# Designing a minibinder against an Acidovorax Sel1 repeat protein

The target was a Sel1 repeat protein from Acidovorax sp. Leaf78.

Target sequence: MMNLGFFYDEGLGTPASKHLAKIWYRKARHAGDFVASNNLAILFRERHAHRSSFHWFRKAALDGDGDAWVELAKCHLKGSGTSLSAARARECLRRAMRSRFITPAGREEAQALLRVQGVLQSLRYRRS

Starting binder: MSPERAEELEREYRAAGVTTLEEVAEIVAKRGRPSPEEIAVIKAFMEREGLNGDAVLRDMGLIA

Predicted starting complex, target first:
């Protein structure tokens, strides 16, 4: 994460600049809060400890990591570390789409999976 | 369900440049009630994306 909050806080001294520094500092701290959880989740996934991996992705997601919400959705669509559930996957994907902290790649993947689920759900209700 | 017919359909999608699960799902949805071959192709694309295709389709009520 950036030293941008530090730069704003030291460089300007105005009330507006101190407010901006506080905003950037909070963003940097928040991002740090879920980075460790993501690292643990990936470590456990590499070791095939899927329940532990799911736990740490869930902690990262609840701490605001939108990319972690996408990983949880995929866990639900694989039955990896959790019971398989298309409905829970869709909820995770919706949360990913509302997240402030998601990469462009993560957002695109969430959108694609949501569109697929919507189409598949429409197929279930068709009659001919 | 004929595996040969599902494989042929998959080749037709690829020849038309249809390469993603999203694309296949949208095409199948436009064609009315999906055939068993179309469901098999969707499952194959899901497996390529690392998803448990059989389990997801059962959970969604698309196959028994």
């Amino acid at each position: 994460m950036m030293n941008l909050g530090f730069f704003y806080d030291e460089g300007l001294g105005t009330p507006a600049s101190k407010h901006l520094a506080k905003i950037w500092y909070r963003k940097a701290r928040h991002a740090g809060d879920f980075v460790a959880s993501n690292n643990l989740a990936i470590l456990f996934r590499e070791r095939h400890a899927h329940r532990s991996s799911f736990h740490w992705f869930r902690k990262a997601a609840l701490d605001g990591d939108g990319d972690a919400w996408v990983e949880l959705a995929k866990c639900h669509l694989k039955g990896s570390g959790t019971s398989l559930s298309a409905a829970r996957a869709r909820e995770c994907l919706r949360r990913a789409m509302r997240s402030r902290f998601i990469t462009p790649a993560g957002r695109e993947e969430a959108q694609a999976l949501l569109r697929v689920q919507g189409v598949l759900q429409s197929l279930r209700y068709r009659r001919s | 369900m004929s595996p040969e017919r599902a494989e042929e359909l998959e080749r037709e999608y690829r020849a038309a440049g249809v390469t993603t699960l999203e694309e296949v799902a949208e095409i199948v949805a436009k064609r009315g009630r999906p055939s068993p071959e179309e469901i098999a192709v969707i499952k194959a694309f899901m497996e390529r994306e690392g998803l448990n295709g059989d389990a997801v389709l059962r959970d969604m009520g698309l196959i028994a």

Every structure and every effect on binding described here was computed, not measured.

## Design 1: A29E+G61D

Computationally, the binder carrying A29E+G61D bound less well than its parent, the starting design. Binder Ala29 had hydrogen-bonded through its backbone to target Arg126, and loop residue Gly61 had grazed target Arg124. The variant could not be placed reliably, so its contacts were unknown. Glycine permits unusual backbone angles, and replacing it may have strained the loop.

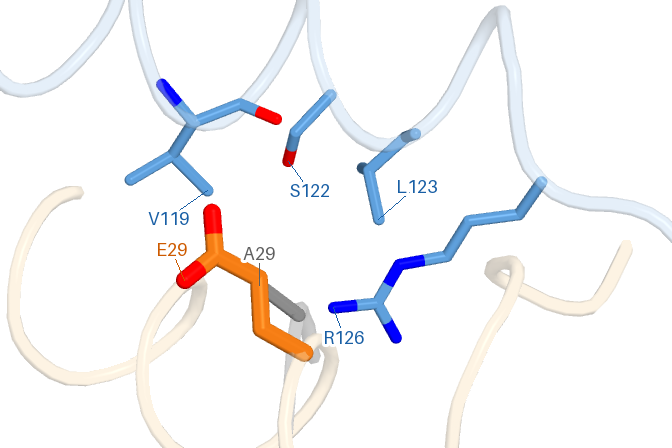
A29E overlaid on the parent's pose, with the old side chain gray, the new one orange, and target Val119, Ser122, Leu123 and Arg126 blue. Throughout, dashed lines are the polar contacts of just the one model drawn; a bond that most other predictions lack is treated as absent in the text.

## Design 2: A55S+D59N+L62I

Once A55S+D59N+L62I was introduced, predicted binding stayed about the same, and the parent was retained. In binder helix 4, Asn59 kept aspartate's contact with target Leu84 and its hydrogen bond to the target Ala86 backbone, suggesting that the charge was dispensable. Binder Ser55 loosened against Leu84, while the loop's Ile62 held target Leu120 but lost Leu123 and Arg124.

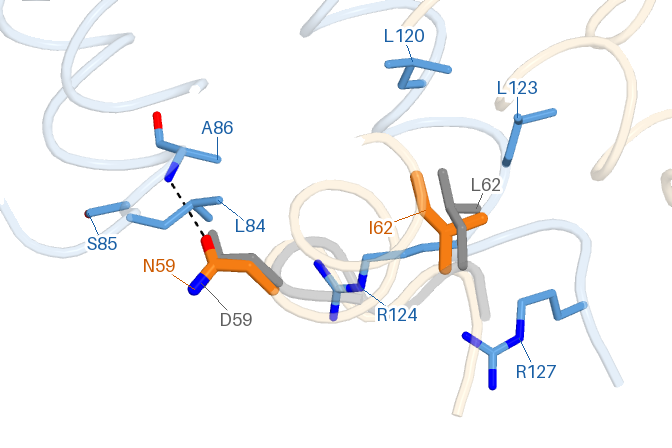
L62I and D59N with target Leu84, Ala86, Leu120, Leu123 and Arg124.

## Design 3: G50H+L51Y+D59V

G50H+L51Y+D59V made for a worse predicted binder, with no dependable binding mode, and was dropped. Binder Gly50 had brushed target Lys78, and its loop neighbor Leu51 had rested on target Leu77. Larger rings may have crowded this loop, and valine could not supply the side-chain hydrogen bond of binder Asp59.

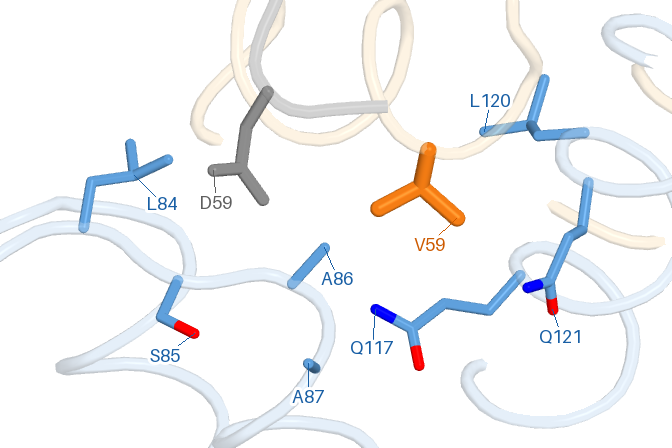
D59V overlaid on the parent's pose near target Leu84, Ser85 and Ala86.

## Design 4: A29E+E38N

The predicted consequence of A29E+E38N was greatly strengthened binding, and this design became the parent. In binder helix 2, Glu29 kept the backbone bond to target Arg126 and, being longer than alanine, reached target Val119. Binder position 38, in helix 3, made no lasting contact before or after. Binder Ala25 gained target Val116, and binder Pro34 gained target Arg126 and Arg127.

Neither change was tested alone, but the result cast suspicion on G61D in design 1.

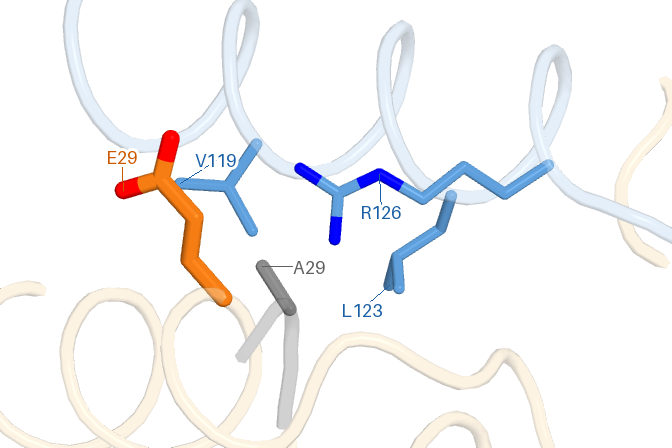
A29E with target Val119, Leu123 and Arg126.

## Design 5: L21T+E26Y+P34F

The takeaway for L21T+E26Y+P34F was that predicted binding deteriorated sharply, so the parent stayed. Binder Leu21 had covered target Val116, binder Glu26 had formed a salt bridge with target Arg115, and binder Pro34 had lain against target Leu123, Arg126 and Arg127. No trustworthy complex emerged. Reduced hydrophobic contact, the lost charge pair or a less rigid loop could each have contributed.

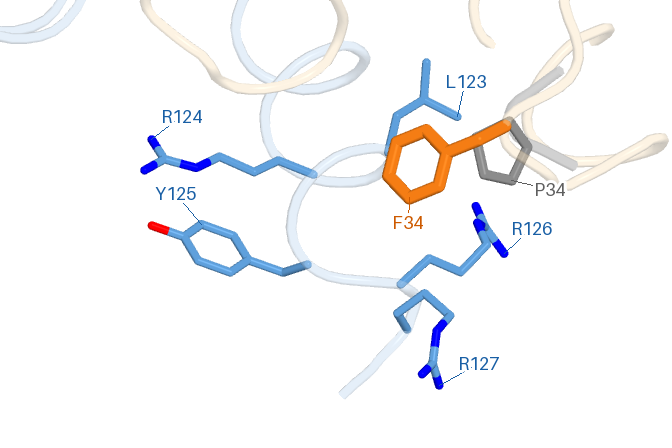
P34F with target Leu123, Arg126 and Arg127.

## Design 6: E29G+G50K+V56T

According to the prediction, the E29G+G50K+V56T variant bound far worse than the parent, and it was discarded. Its placement was uncertain. Glycine removed the side chain that had met target Val119 and may have destabilized binder helix 2. Threonine put a hydroxyl where binder Val56 had met hydrophobic target Leu77 and Leu84, and lysine added positive charge near target Lys78.

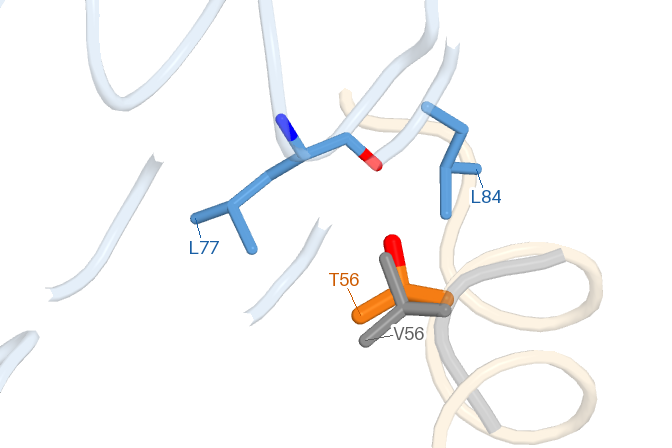
V56T with target Leu77 and Leu84.

## Design 7: E22L+M46Q+L62Y

Computationally, E22L+M46Q+L62Y bound far less favorably than the parent and was not kept. Binder Glu22 had leaned on target Ala112 and Arg115, binder Met46 had skimmed target Leu120, and binder Leu62 had nestled among target Leu120, Leu123 and Arg124. Tyrosine may have been too bulky there, but without a reliable structure the cause remained open.

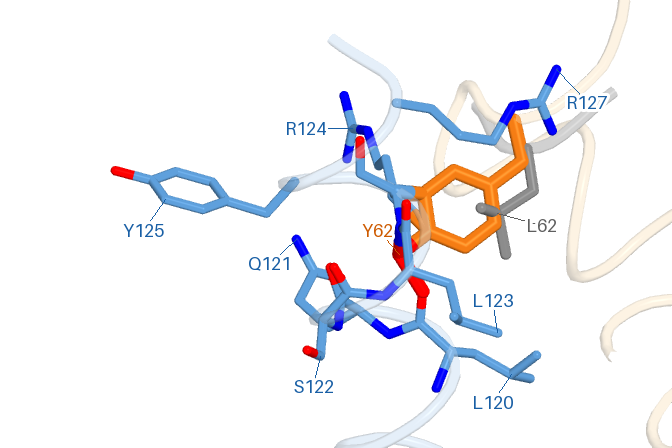
L62Y with target Leu120, Leu123, Arg124 and Arg127.

## Design 8: E26L+L51I+M60K

Once E26L+L51I+M60K was introduced, the modelled interaction weakened greatly, and the parent stood. No convincing pose was found. Leucine could not keep binder Glu26's salt bridge to target Arg115, and isoleucine altered the shape facing target Leu77 and Lys78. Lysine brought a probably costly charge to where binder Met60 had fitted against target Ala86, Leu120 and Gln121.

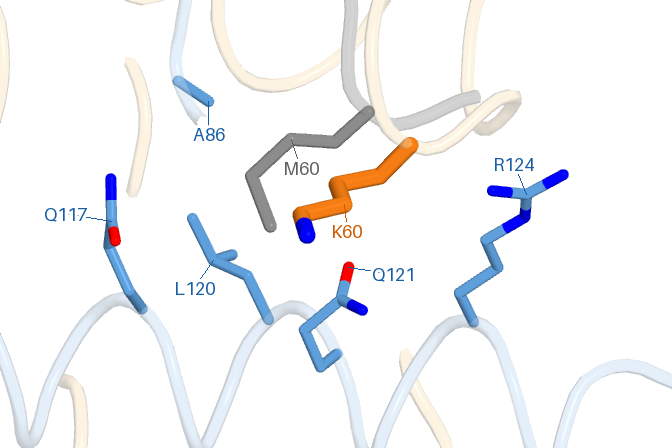
M60K overlaid on the parent's pose near target Ala86, Leu120, Gln121 and Arg124.

## Design 9: E7A+A16K+A44V

E7A+A16K+A44V made for a better predicted binder, which became the parent. Binder positions 7 and 16 in helix 1 and position 44 in helix 3 had no persistent contact with the target in either design, so the contacts did not explain the gain. An effect on the binder's own fold was possible.

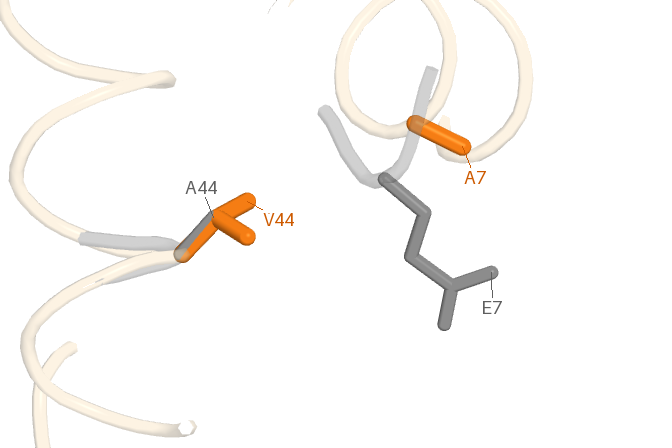
E7A and A44V, with no target residue close enough to draw.

## Design 10: S2T+E22S+I39K

The computed consequence of S2T+E22S+I39K was preserved binding, and the parent remained. The short binder Ser22 only grazed target Ala112 and Arg115, where glutamate had packed, suggesting that this packing was not essential. Binder Lys39, in helix 3, just reached target Leu123, and binder Thr2 stayed off the interface.

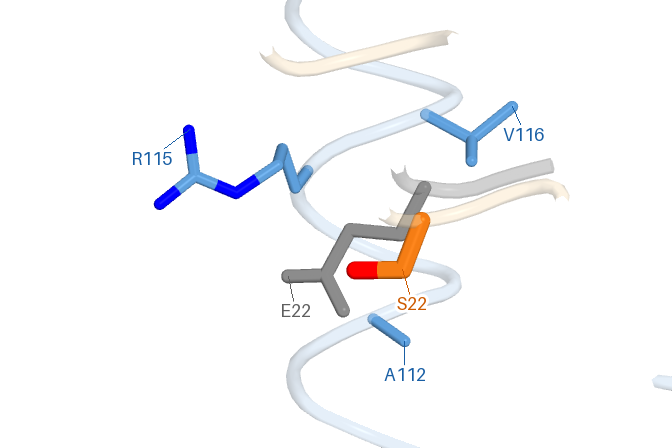
E22S with target Ala112, Arg115 and Val116.

## Design 11: I39K+D54E+A64P

For I39K+D54E+A64P, predicted binding held steady, and nothing was carried forward. Binder Lys39 again brushed target Leu123, while binder positions 54, in helix 4, and 64, at the chain's end, made no consistent contact. Such peripheral sites appeared tolerant.

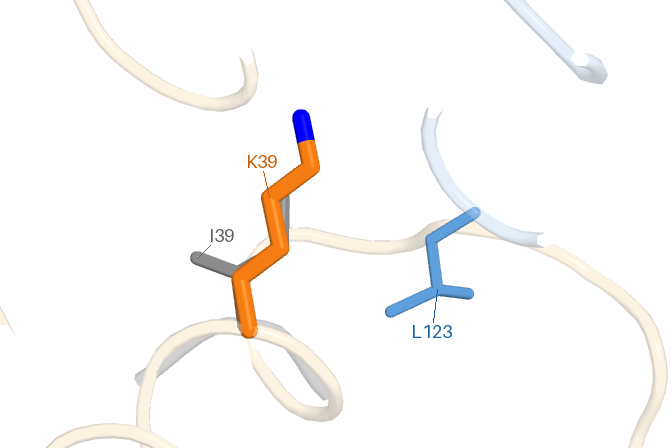
I39K with target Leu123.

## Design 12: E22S+V24A+E47D

According to the prediction, the E22S+V24A+E47D variant bound much like the parent, which was retained. Binder Ser22 again drew back from target Ala112 and Arg115, and binder positions 24 and 47 remained outside the interface. Serine at position 22 had now been tolerated alongside two different sets of changes.

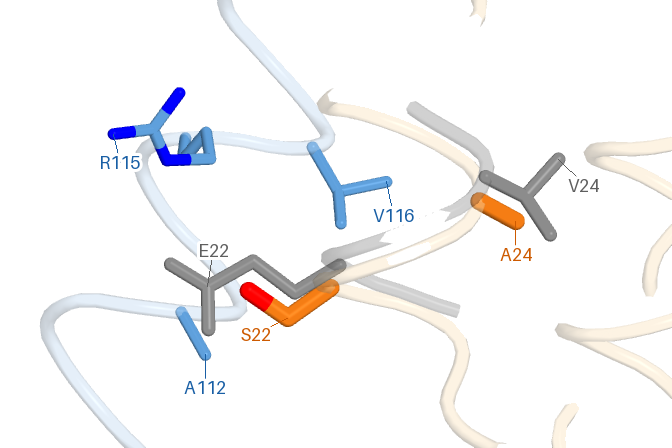
E22S and V24A with target Ala112, Arg115 and Val116.

## Design 13: V24A+D54E+M60I

Computationally, the binder carrying V24A+D54E+M60I bound better than the parent and replaced it. In binder helix 4, Ile60 kept methionine's contacts with target Ala86 and Leu120, lost Gln121, and exchanged a backbone hydrogen bond to Arg124 for packing against it.

V24A and D54E made no steady contacts and had each appeared in a neutral design. M60I was therefore the likeliest contributor, though it was not isolated. Its stiffer hydrophobic side chain may have suited the site.

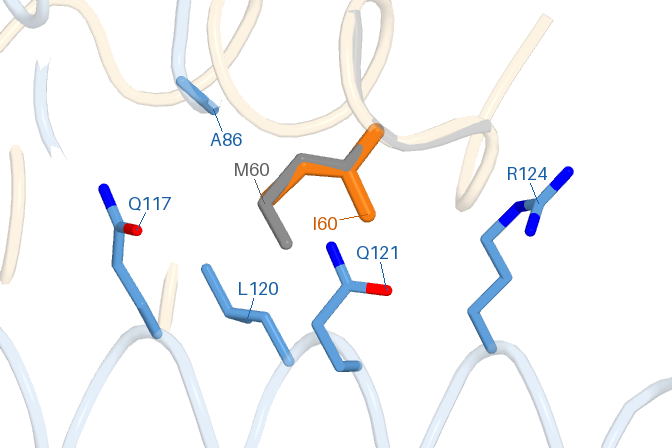
M60I with target Ala86, Leu120, Gln121 and Arg124.

## Design 14: A25S+N52S+L57I

With A25S+N52S+L57I introduced, the predicted interaction weakened markedly, and the design was set aside. Binder Ser25 kept target Val116 but lost Val119. In the binder loop, Ser52 preserved the backbone-to-backbone bond with target Leu77 and bonded to the Lys78 backbone, but lost asparagine's packing on target Lys78 and Leu84. Binder position 57 still only skimmed target Leu120. New polar contacts apparently did not compensate for lost packing.

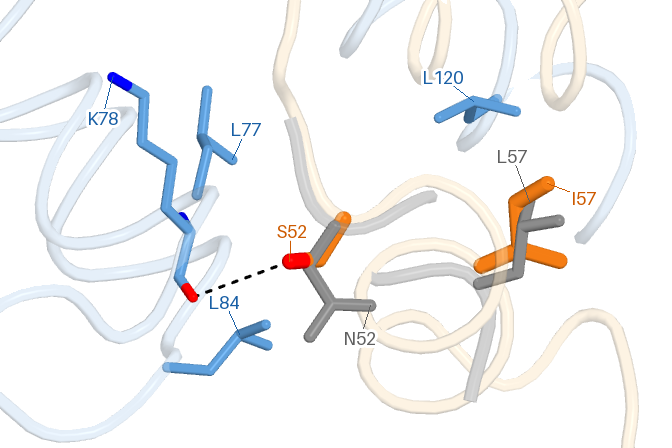
N52S and L57I with target Leu77, Lys78, Leu84 and Leu120.

## Design 15: E22L+E29W+V56F

E22L+E29W+V56F made for a far worse predicted binder and was rejected. Binder Leu22 gave up a salt bridge to target Arg115. Binder Trp29 spread across target Val119, Leu123 and Arg126 and hydrogen-bonded to Ser122, while binder Phe56 left target Leu84 and reached Ala86, Gln117 and Leu120.

Meanwhile, binder Ala25, Gly32 and Pro34 lost contacts with target Val116, Arg126 and Leu123, respectively. The large rings may have gained their contacts by displacing neighbors.

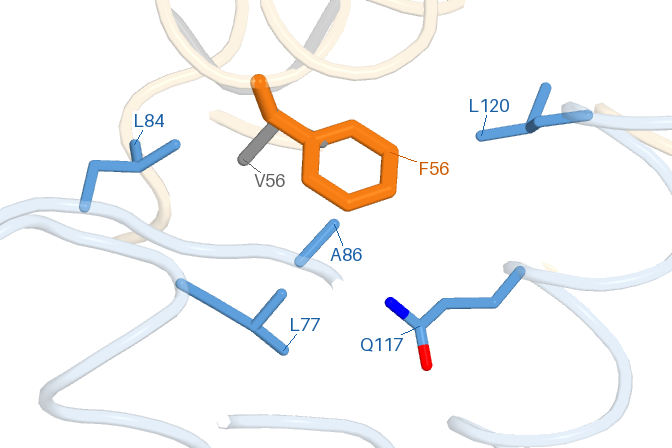
V56F with target Leu77, Leu84, Ala86, Gln117 and Leu120.

## Design 16: E22N+A55D+I60M

The predicted consequence of E22N+A55D+I60M was weakened binding, so the parent stayed. Binder Asn22 replaced the salt bridge to target Arg115 with a hydrogen bond, and binder Asp55 set a charge against hydrophobic target Leu84. Binder Met60 resumed its earlier contacts. The result fitted a preference for isoleucine there without proving it.

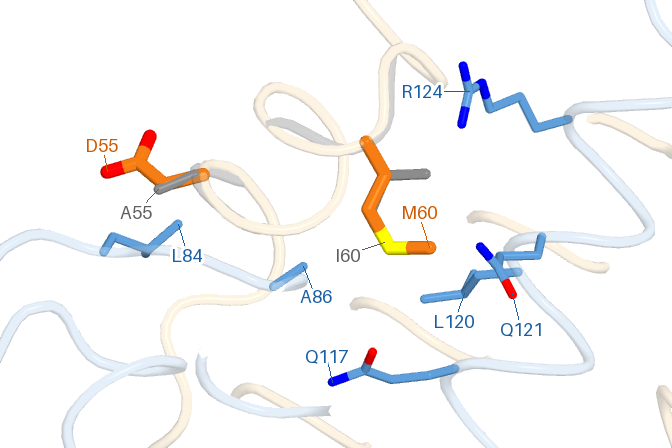
I60M and A55D with target Leu84, Ala86, Leu120, Gln121 and Arg124.

## Design 17: I39Y+L62W

The takeaway for I39Y+L62W was a steep fall in predicted binding, and neither change was kept. Binder Tyr39 lost isoleucine's light touch on target Arg127. Binder Trp62 still met target Leu120, Leu123 and Arg124 and bonded to the Leu120 backbone, but its own backbone bond to Arg127 disappeared. Binder Val28, Pro34 and Ile60 each lost a contact, suggesting that the added bulk disturbed the wider fit.

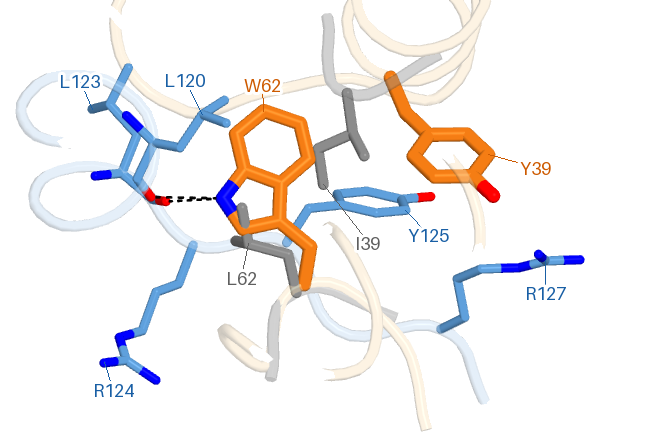
L62W and I39Y with target Leu120, Leu123, Arg124 and Arg127.

## The final design and what the predictions favored

Design 13 was the best overall, with far better predicted binding than the start. It carried E7A+A16K+V24A+A29E+E38N+A44V+D54E+M60I.

Final binder: MSPERAAELEREYRAKGVTTLEEAAEIVEKRGRPSPENIAVIKVFMEREGLNGEAVLRDIGLIA

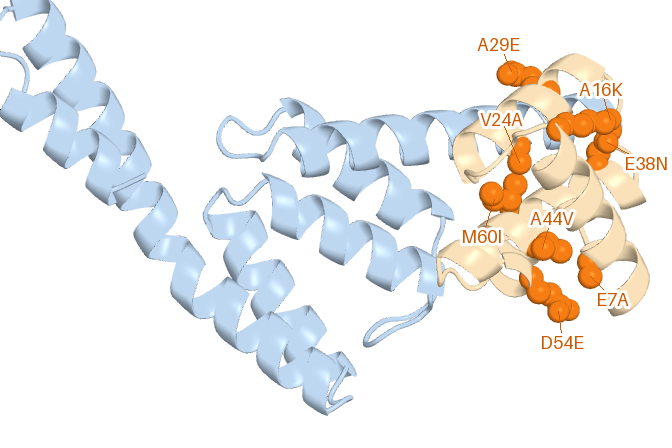
The final complex, with the target pale blue, the binder pale orange, and side chains that differ from the start as orange spheres.

The predictions favored small to medium hydrophobic side chains along target Val116, Val119, Leu120 and Leu123, supplied by binder Leu21, Ala25, Val28, Pro34, Ile42, Ile60 and Leu62. Binder Leu51, Ala55 and Val56 covered a second patch at target Leu77 and Leu84.

Polar contacts bordered these patches. Binder Asn52 and Asp59 bonded to the target backbone, with asparagine also tolerated at 59. Binder Glu22 and Glu26 paired with target Arg115, although serine sufficed at 22, and the backbones of binder Glu29 and Gly32 held target Arg126.

Because changes came in groups, the cautions were inferences. The predictions disfavored designs with aromatic rings at binder contact positions such as 29, 34, 51, 56 and 62, polar or charged groups at 21, 25, 56 and 60, a charge at 55, a shortened Asn52, or replacements for loop residues Gly50 and Gly61.